# A minibinder against a viral thioredoxin domain-containing protein

The surface this binder covers is a patch of loops and adjoining helices, where an exposed tryptophan lies among acidic and polar residues. It belongs to a thioredoxin domain-containing protein from a viral metagenome. None of these binders has been made or assayed, so all structures and outcomes are computed.

Target sequence: MKYHRGTEKQKSSKPITIGLVYAEWCGHCQALKPEWEKLKETLSKNKKCNIFEVEDSDVNKDAKLKSVGKKINGGSIQVNGFPTLFKILNGNVEYYNGERTFDALLKWANRTFSYGGKTRKNRRNQVTRKNRV

Starting binder, 78 residues: EEIKKYGKNRSQVRFDDGYAFVRYIKNGKPIFYLGIENPDGSSQKKKLTKKLEKEFKKYLKKKSKKYYKLFLKMLKLQ

The two are predicted to dock like this:
Amino acid sequence: MKYHRGTEKQKSSKPITIGLVYAEWCGHCQALKPEWEKLKETLSKNKKCNIFEVEDSDVNKDAKLKSVGKKINGGSIQVNGFPTLFKILNGNVEYYNGERTFDALLKWANRTFSYGGKTRKNRRNQVTRKNRV
Amino acid sequence: EEIKKYGKNRSQVRFDDGYAFVRYIKNGKPIFYLGIENPDGSSQKKKLTKKLEKEFKKYLKKKSKKYYKLFLKMLKLQ
């Protein structure tokens, strides 16, 4: 084993995991697909990023999510709807709720720091981003 | 629309109103879900209870004879 600091990363030296949980029946997931495919193509050239994806009917979905979730310190990947976009960095998971364009996704994927959860302004009143109401 | 099959583990029909009827095979047995597309960009699945099945049958009868027949056909694919 290359290291033993609460998680095992010996199969991948990449510090960032960008993940998608989707369902083929989901229209929002179908709308995301072209942007996600552009993101995957771009990130395949990034030595710091590993890509994870799983479809909801995959018989191995739970096992695959458990395996990638081992990168998370003290937690697991939460799937409450579709699509679920997440980033694992330094043992922390961050869920994406921003614009589903390639440019926005790429900026999020390349960030080397994590926020707590984020919410969209003006679609819901609530806890919000730094410049919230 | 029509029943679409995706390998051995999933069949579905999508309706034009943001609902989908979904059949997954798990441990050799069918599990039925109603897929719901929300305007906020999220979709949910709900397990098809007997109560929900009854309510959705009533909805489909009013909406479309074709969709109602597809729904019944999917239920029989057990």

Every change is in the binder, which meets the target with a loop and a β-sheet. Each candidate is built on and compared with the incumbent, the best design so far, and its changes carry forward only if it takes that place.

## Q12E + V22T

Binder Q12 and V22, on the first and second strands, both rest against target W25. How do an acid and a hydroxyl fare there?

Result: The candidate comes out behind in the prediction. Both new residues still touch W25, but binder Y24 loses its hydrogen bonds to target W25 and D56. Added polarity may suit the tryptophan ring poorly.

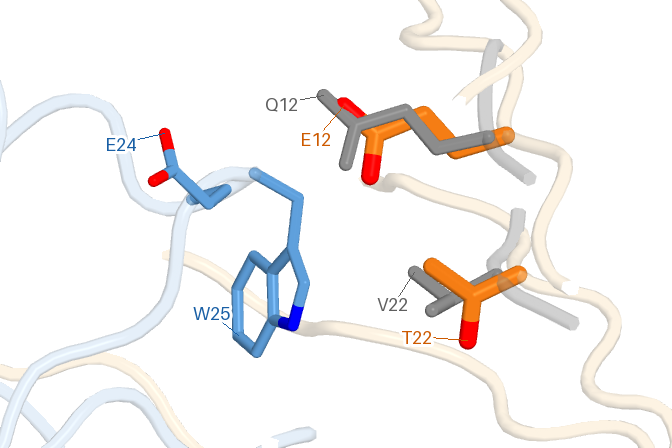
Q12E + V22T near target E24 and W25, with old side chains gray, new ones orange and target residues blue. Here and below, any dashes link polar atoms that lie close in one sampled model; the description keeps to bonds found in a majority of the models.

## N38H + S43A + Q44T

Binder N38 makes a backbone hydrogen bond with target H28. On the fourth strand, S43 lies against target W25 and C26 and pairs backbones with F82, while Q44 bonds to the N80 backbone. What happens when all three change?

Result: The model scores this candidate above the start, making it the incumbent. H38 and A43 preserve the old contacts, while T44 only grazes the target. Alanine may suit the nonpolar site better than serine, though no change is tested alone.

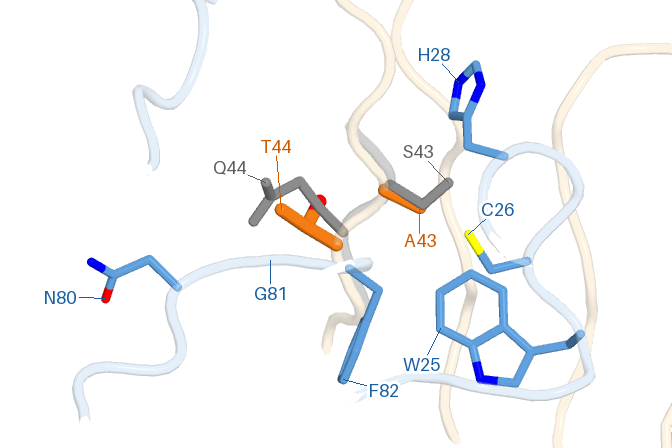
S43A + Q44T beside target W25, C26, H28, N80, G81 and F82.

## V22S + A43Q

Binder V22 touches target W25, and A43 sits against W25, C26 and F82. Can polar side chains take their places?

Result: By the model, binding is far less likely, and no reliable pose emerges. Glutamine may crowd the backbone pairing, while serine offers the tryptophan less nonpolar surface.

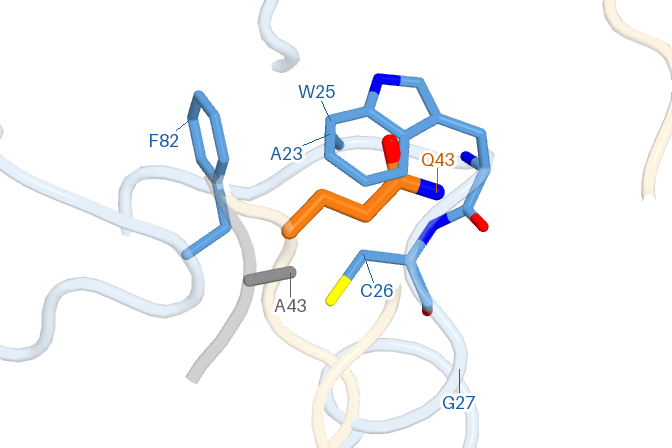
A43Q laid onto the earlier pose, near target W25, C26 and F82.

## R14D + Y24K

Binder R14, on the first strand, hydrogen-bonds to the target's W25 backbone, and Y24, on the second, contacts W25, D56 and S57. What do aspartate and lysine do here?

Result: The prediction puts the pair behind. D14 makes no lasting contact, and K24 only bonds to target S57. Binder R10 gains a salt bridge to target E24, apparently too little compensation.

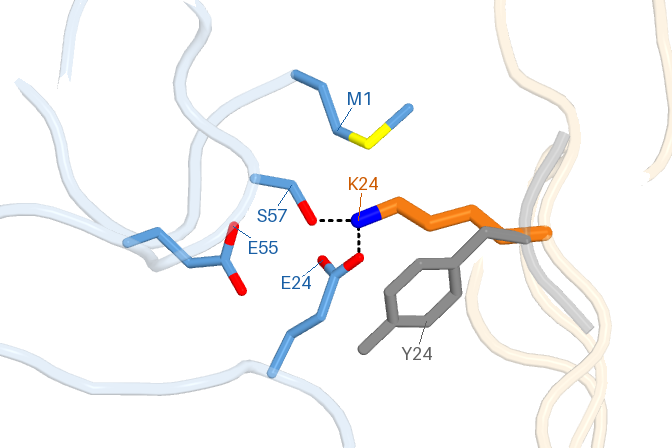
Y24K near target E24, E55 and S57, with the old binder laid onto the new pose.

## R14T + K45E

Binder R14 reaches the target's W25 backbone. K45, on the fourth strand, touches W25 and forms a salt bridge with target D56, close to the like charge of K61. How does reversing its charge, with threonine at 14, play out?

Result: This candidate scores far below the incumbent, and the model cannot place it with confidence. Glutamate could repel D56, and threonine is probably too short to stand in for arginine.

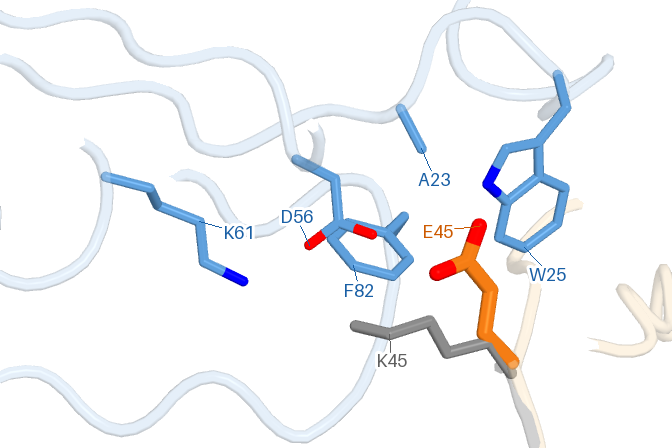
K45E laid onto the earlier pose, near target W25, D56 and K61.

## R14H + V22I

Binder R14 and V22 both meet target W25. What follows from histidine and a slightly larger hydrophobic residue?

Result: The candidate comes out far behind in the prediction. Yet H14 keeps the bond to the W25 backbone and both residues touch W25, so the contacts leave the drop unexplained.

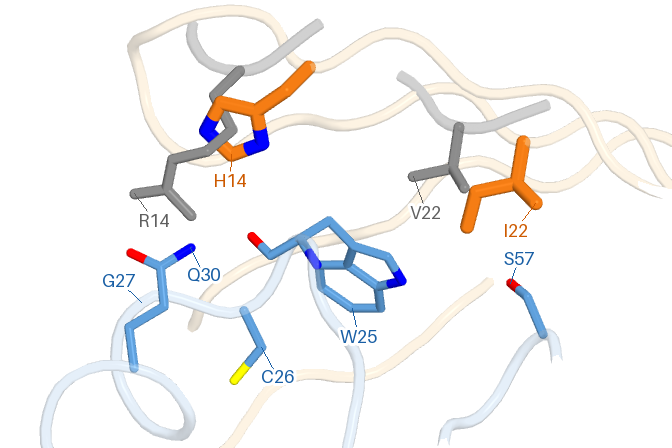
R14H + V22I near target W25, G27 and Q30.

## R10Y + Q12F

In the binder's loop, R10 contacts target E24 and S57 and forms a salt bridge with E55. Q12 touches target W25. How do aromatic rings compare?

Result: They make binding more likely, by the model, and both carry forward. Y10 lies against target E24, W25, E55 and S57, hydrogen-bonding to E55 and the E24 backbone. F12 covers E24 and W25. Broader packing plausibly outweighs the lost salt bridge.

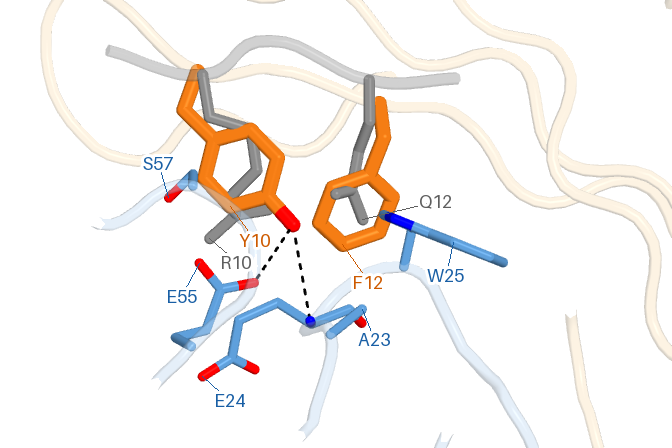
R10Y + Q12F against target E24, W25, E55 and S57.

## H38N + T44Q + E53K

Binder H38 makes a backbone bond with target H28, T44 grazes the target, and E53, in a helix, has no lasting contact. What if the first two revert and the third switches charge?

Result: The prediction is about level, so the incumbent stays. N38 keeps the backbone bond, Q44 brushes the surface and K53 stays clear. This hints that S43A drove the earlier gain, without isolating it.

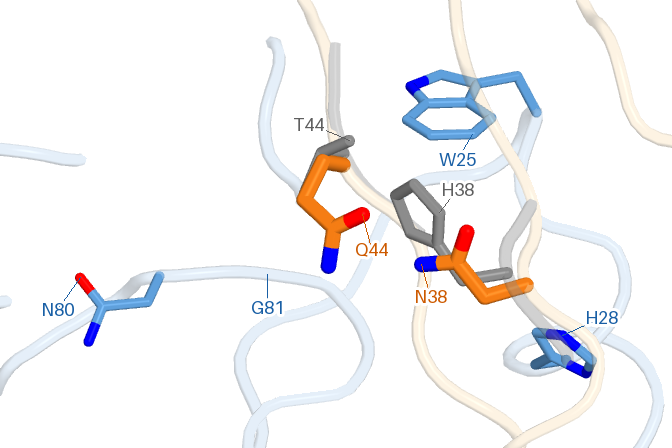
T44Q + H38N near target H28, N80 and G81.

## Y10I + F12L + V22E

Binder Y10 and F12 cover target E24 and W25, and V22 also touches W25. Can aliphatic residues replace the rings while an acid enters at 22?

Result: The model scores this far below the incumbent. I10 touches only target S57, and L12 only W25. E22 trades W25 for a bond to S57 and sits near the negative D56. Thinner packing and repulsion probably both contribute.

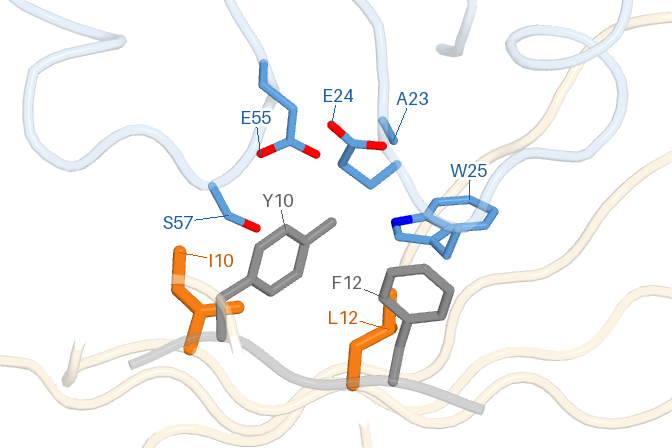
Y10I + F12L near target E24, W25 and S57.

## Y10N + F12I + G41S

Binder Y10 and F12 lie over target E24 and W25, while G41, on the fourth strand, makes a backbone bond with target R100. What comes of smaller residues at 10 and 12 and a larger one at 41?

Result: Binding becomes less likely, by the model. N10 only bonds to target S57, and I12 only touches W25. S41 keeps the R100 bond and adds contact with H28. Lost packing on E24 is one possible cause.

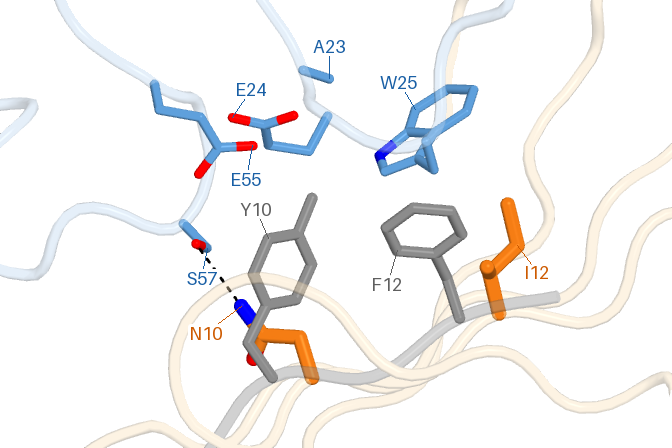
Y10N + F12I near target E24, W25 and S57.

## A43V + K45V

Binder A43 sits where the backbones pair at target F82, and K45 reaches target W25 and D56. How does valine, a good strand former, do at both?

Result: Far behind in the prediction, this candidate has no dependable pose. As with glutamine, extra bulk at 43 may block the pairing, though the salt bridge at 45 is removed too.

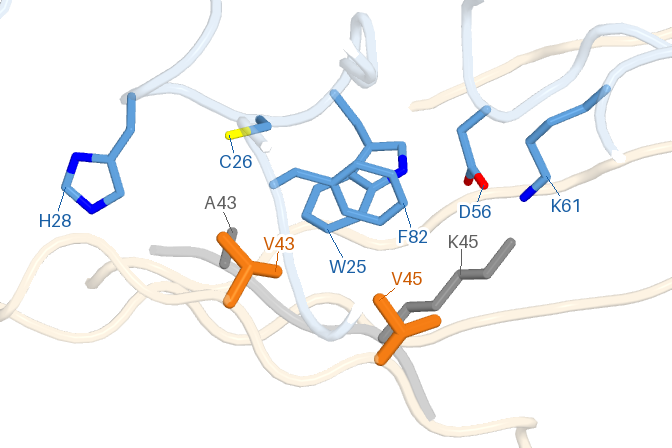
A43V + K45V laid onto the earlier pose, near target W25, C26, D56 and F82.

## Y10F + E37F

Binder Y10 hydrogen-bonds to target E55 and the E24 backbone. E37, on the third strand, touches target H28 and bonds to the G27 backbone. What does phenylalanine do at both?

Result: The two designs score about alike, and neither change is kept. F10 rests on target E24, W25 and S57, and F37 on W25 and C26. The lost hydrogen bonds seem dispensable, or are offset by new contacts elsewhere.

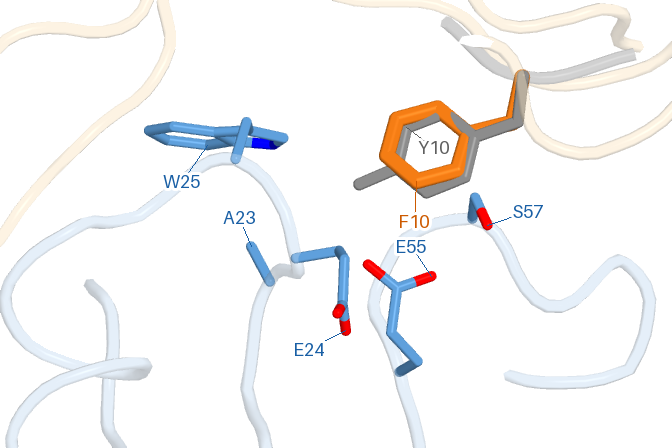
Y10F near target E24, W25, E55 and S57.

## Y24M + G35A + S42G

In this incumbent, binder Y24 has no lasting target contact. G35 grazes target W25, and S42 grazes H28 and F82. What does reshaping these strand positions bring?

Result: The candidate scores below the incumbent in the model. M24 reaches target D56 and S57, and A35 meets W25, while binder A20 loses it. G42 still only skims the target. Contacts give no clear reason, but glycine may loosen the strand.

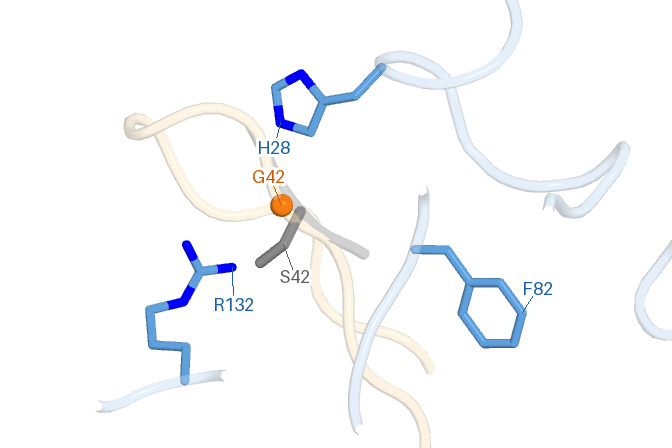
S42G near target H28 and F82.

## Y24H + I36E + G41N

Binder Y24 makes no firm contact, I36 brushes target W25, and G41 makes its backbone bond with R100. How do polar replacements fare?

Result: They come out behind in the prediction. H24 touches target S57, E36 still brushes W25, and N41 keeps the R100 bond while meeting H28. Binder Y10 loses its hold on target E55 and its packing on E24, which may explain the decline.

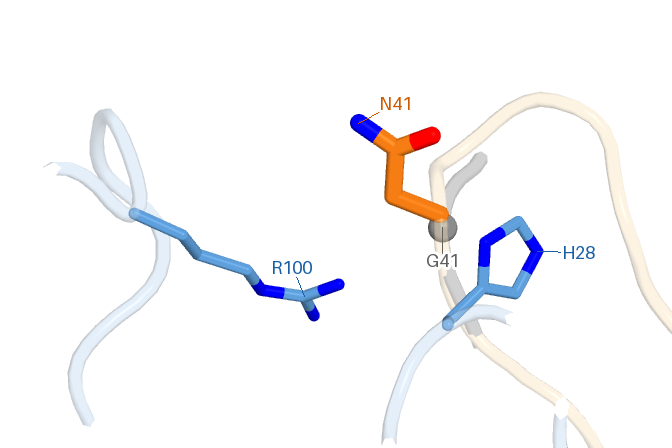
G41N beside target H28 and R100.

## F12Y + Y24E + K45P

Binder F12 covers target E24 and W25, Y24 has no firm contact, and K45 pairs with target D56. What do a hydroxyl, an acid and a proline add up to?

Result: By the model, binding is about equally likely, so the incumbent remains. Y12 keeps the packing and bonds to target Q30 and the E24 backbone. Binder E24 touches target S57, and P45 touches F82. The salt bridge thus appears replaceable, at least in this combination.

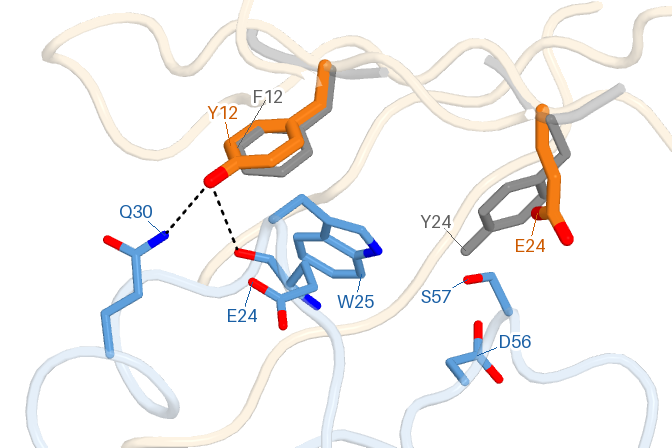
F12Y + Y24E near target E24, W25, Q30, D56 and S57.

## Y10P + T44Q

Binder Y10 spreads over target E24, W25, E55 and S57, while T44 grazes W25, N80 and G81. What happens with proline in the loop and glutamine back at 44?

Result: The candidate comes out ahead in the prediction and becomes the incumbent. P10 touches only target E24 and S57, but binder K5 gains a salt bridge to E24, N9 bonds to the S57 backbone, and Y24 bonds to W25 again. Since Q44 still only grazes, proline reshaping the loop is the likelier cause.

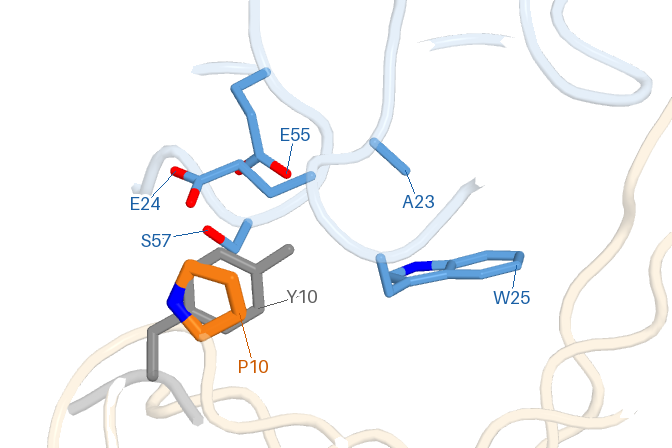
Y10P near target E24, W25, E55 and S57.

## R14M + Y24F

Binder R14 touches target W25 and bonds to its backbone. Y24 now hydrogen-bonds to target W25 and D56 and touches S57. Can nonpolar side chains of similar size substitute?

Result: The model ranks them below the incumbent. M14 rests on target W25 and Q30, and F24 only on S57. Neither can make the old hydrogen bonds, and binder N9 loses its own, which plausibly accounts for the loss.

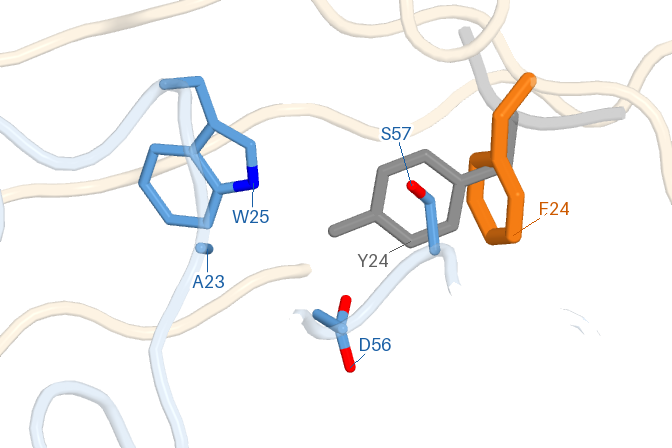
Y24F near target W25, D56 and S57.

## What this target wants

The best design is the Y10P + T44Q candidate, which differs from the start by R10P + Q12F + N38H + S43A. It scores far above the start, with a confidently modelled interface.

Final binder: EEIKKYGKNPSFVRFDDGYAFVRYIKNGKPIFYLGIEHPDGSAQKKKLTKKLEKEFKKYLKKKSKKYYKLFLKMLKLQ

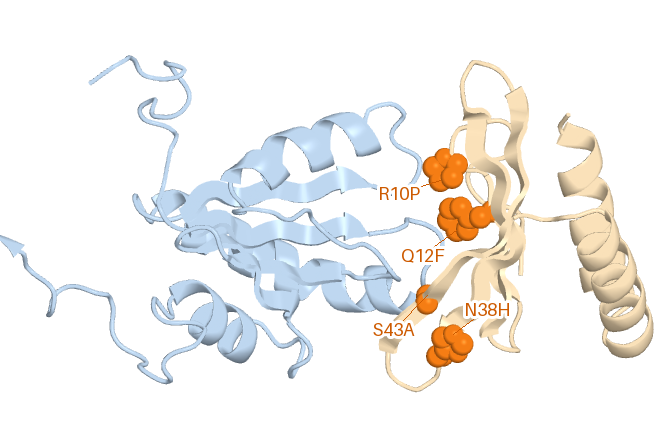
The final complex, target pale blue and binder pale orange, with side chains that differ from the start as orange spheres.

The predictions favor surrounding target W25 with an aromatic ring at binder position 12, valine at 22 and a small residue, preferably alanine, at 43, where the backbones pair at target F82. They favor proline at 10, with binder K5 and N9 reaching target E24 and S57. Arginine at 14 and tyrosine at 24 supply hydrogen bonds around target W25 and D56, although glutamate at 24 is tolerated in one combination. Binder positions 38 and 41 hold target H28 and R100 through the backbone, with glycine preferred at 41. Lysine at 45 complements target D56 but appears replaceable.

The predictions weigh against bulk at 43, acids at 22 or 45 near target D56, aliphatic residues at 12, and replacing R14 or V22. Because every candidate combines changes, each of these preferences is an inference.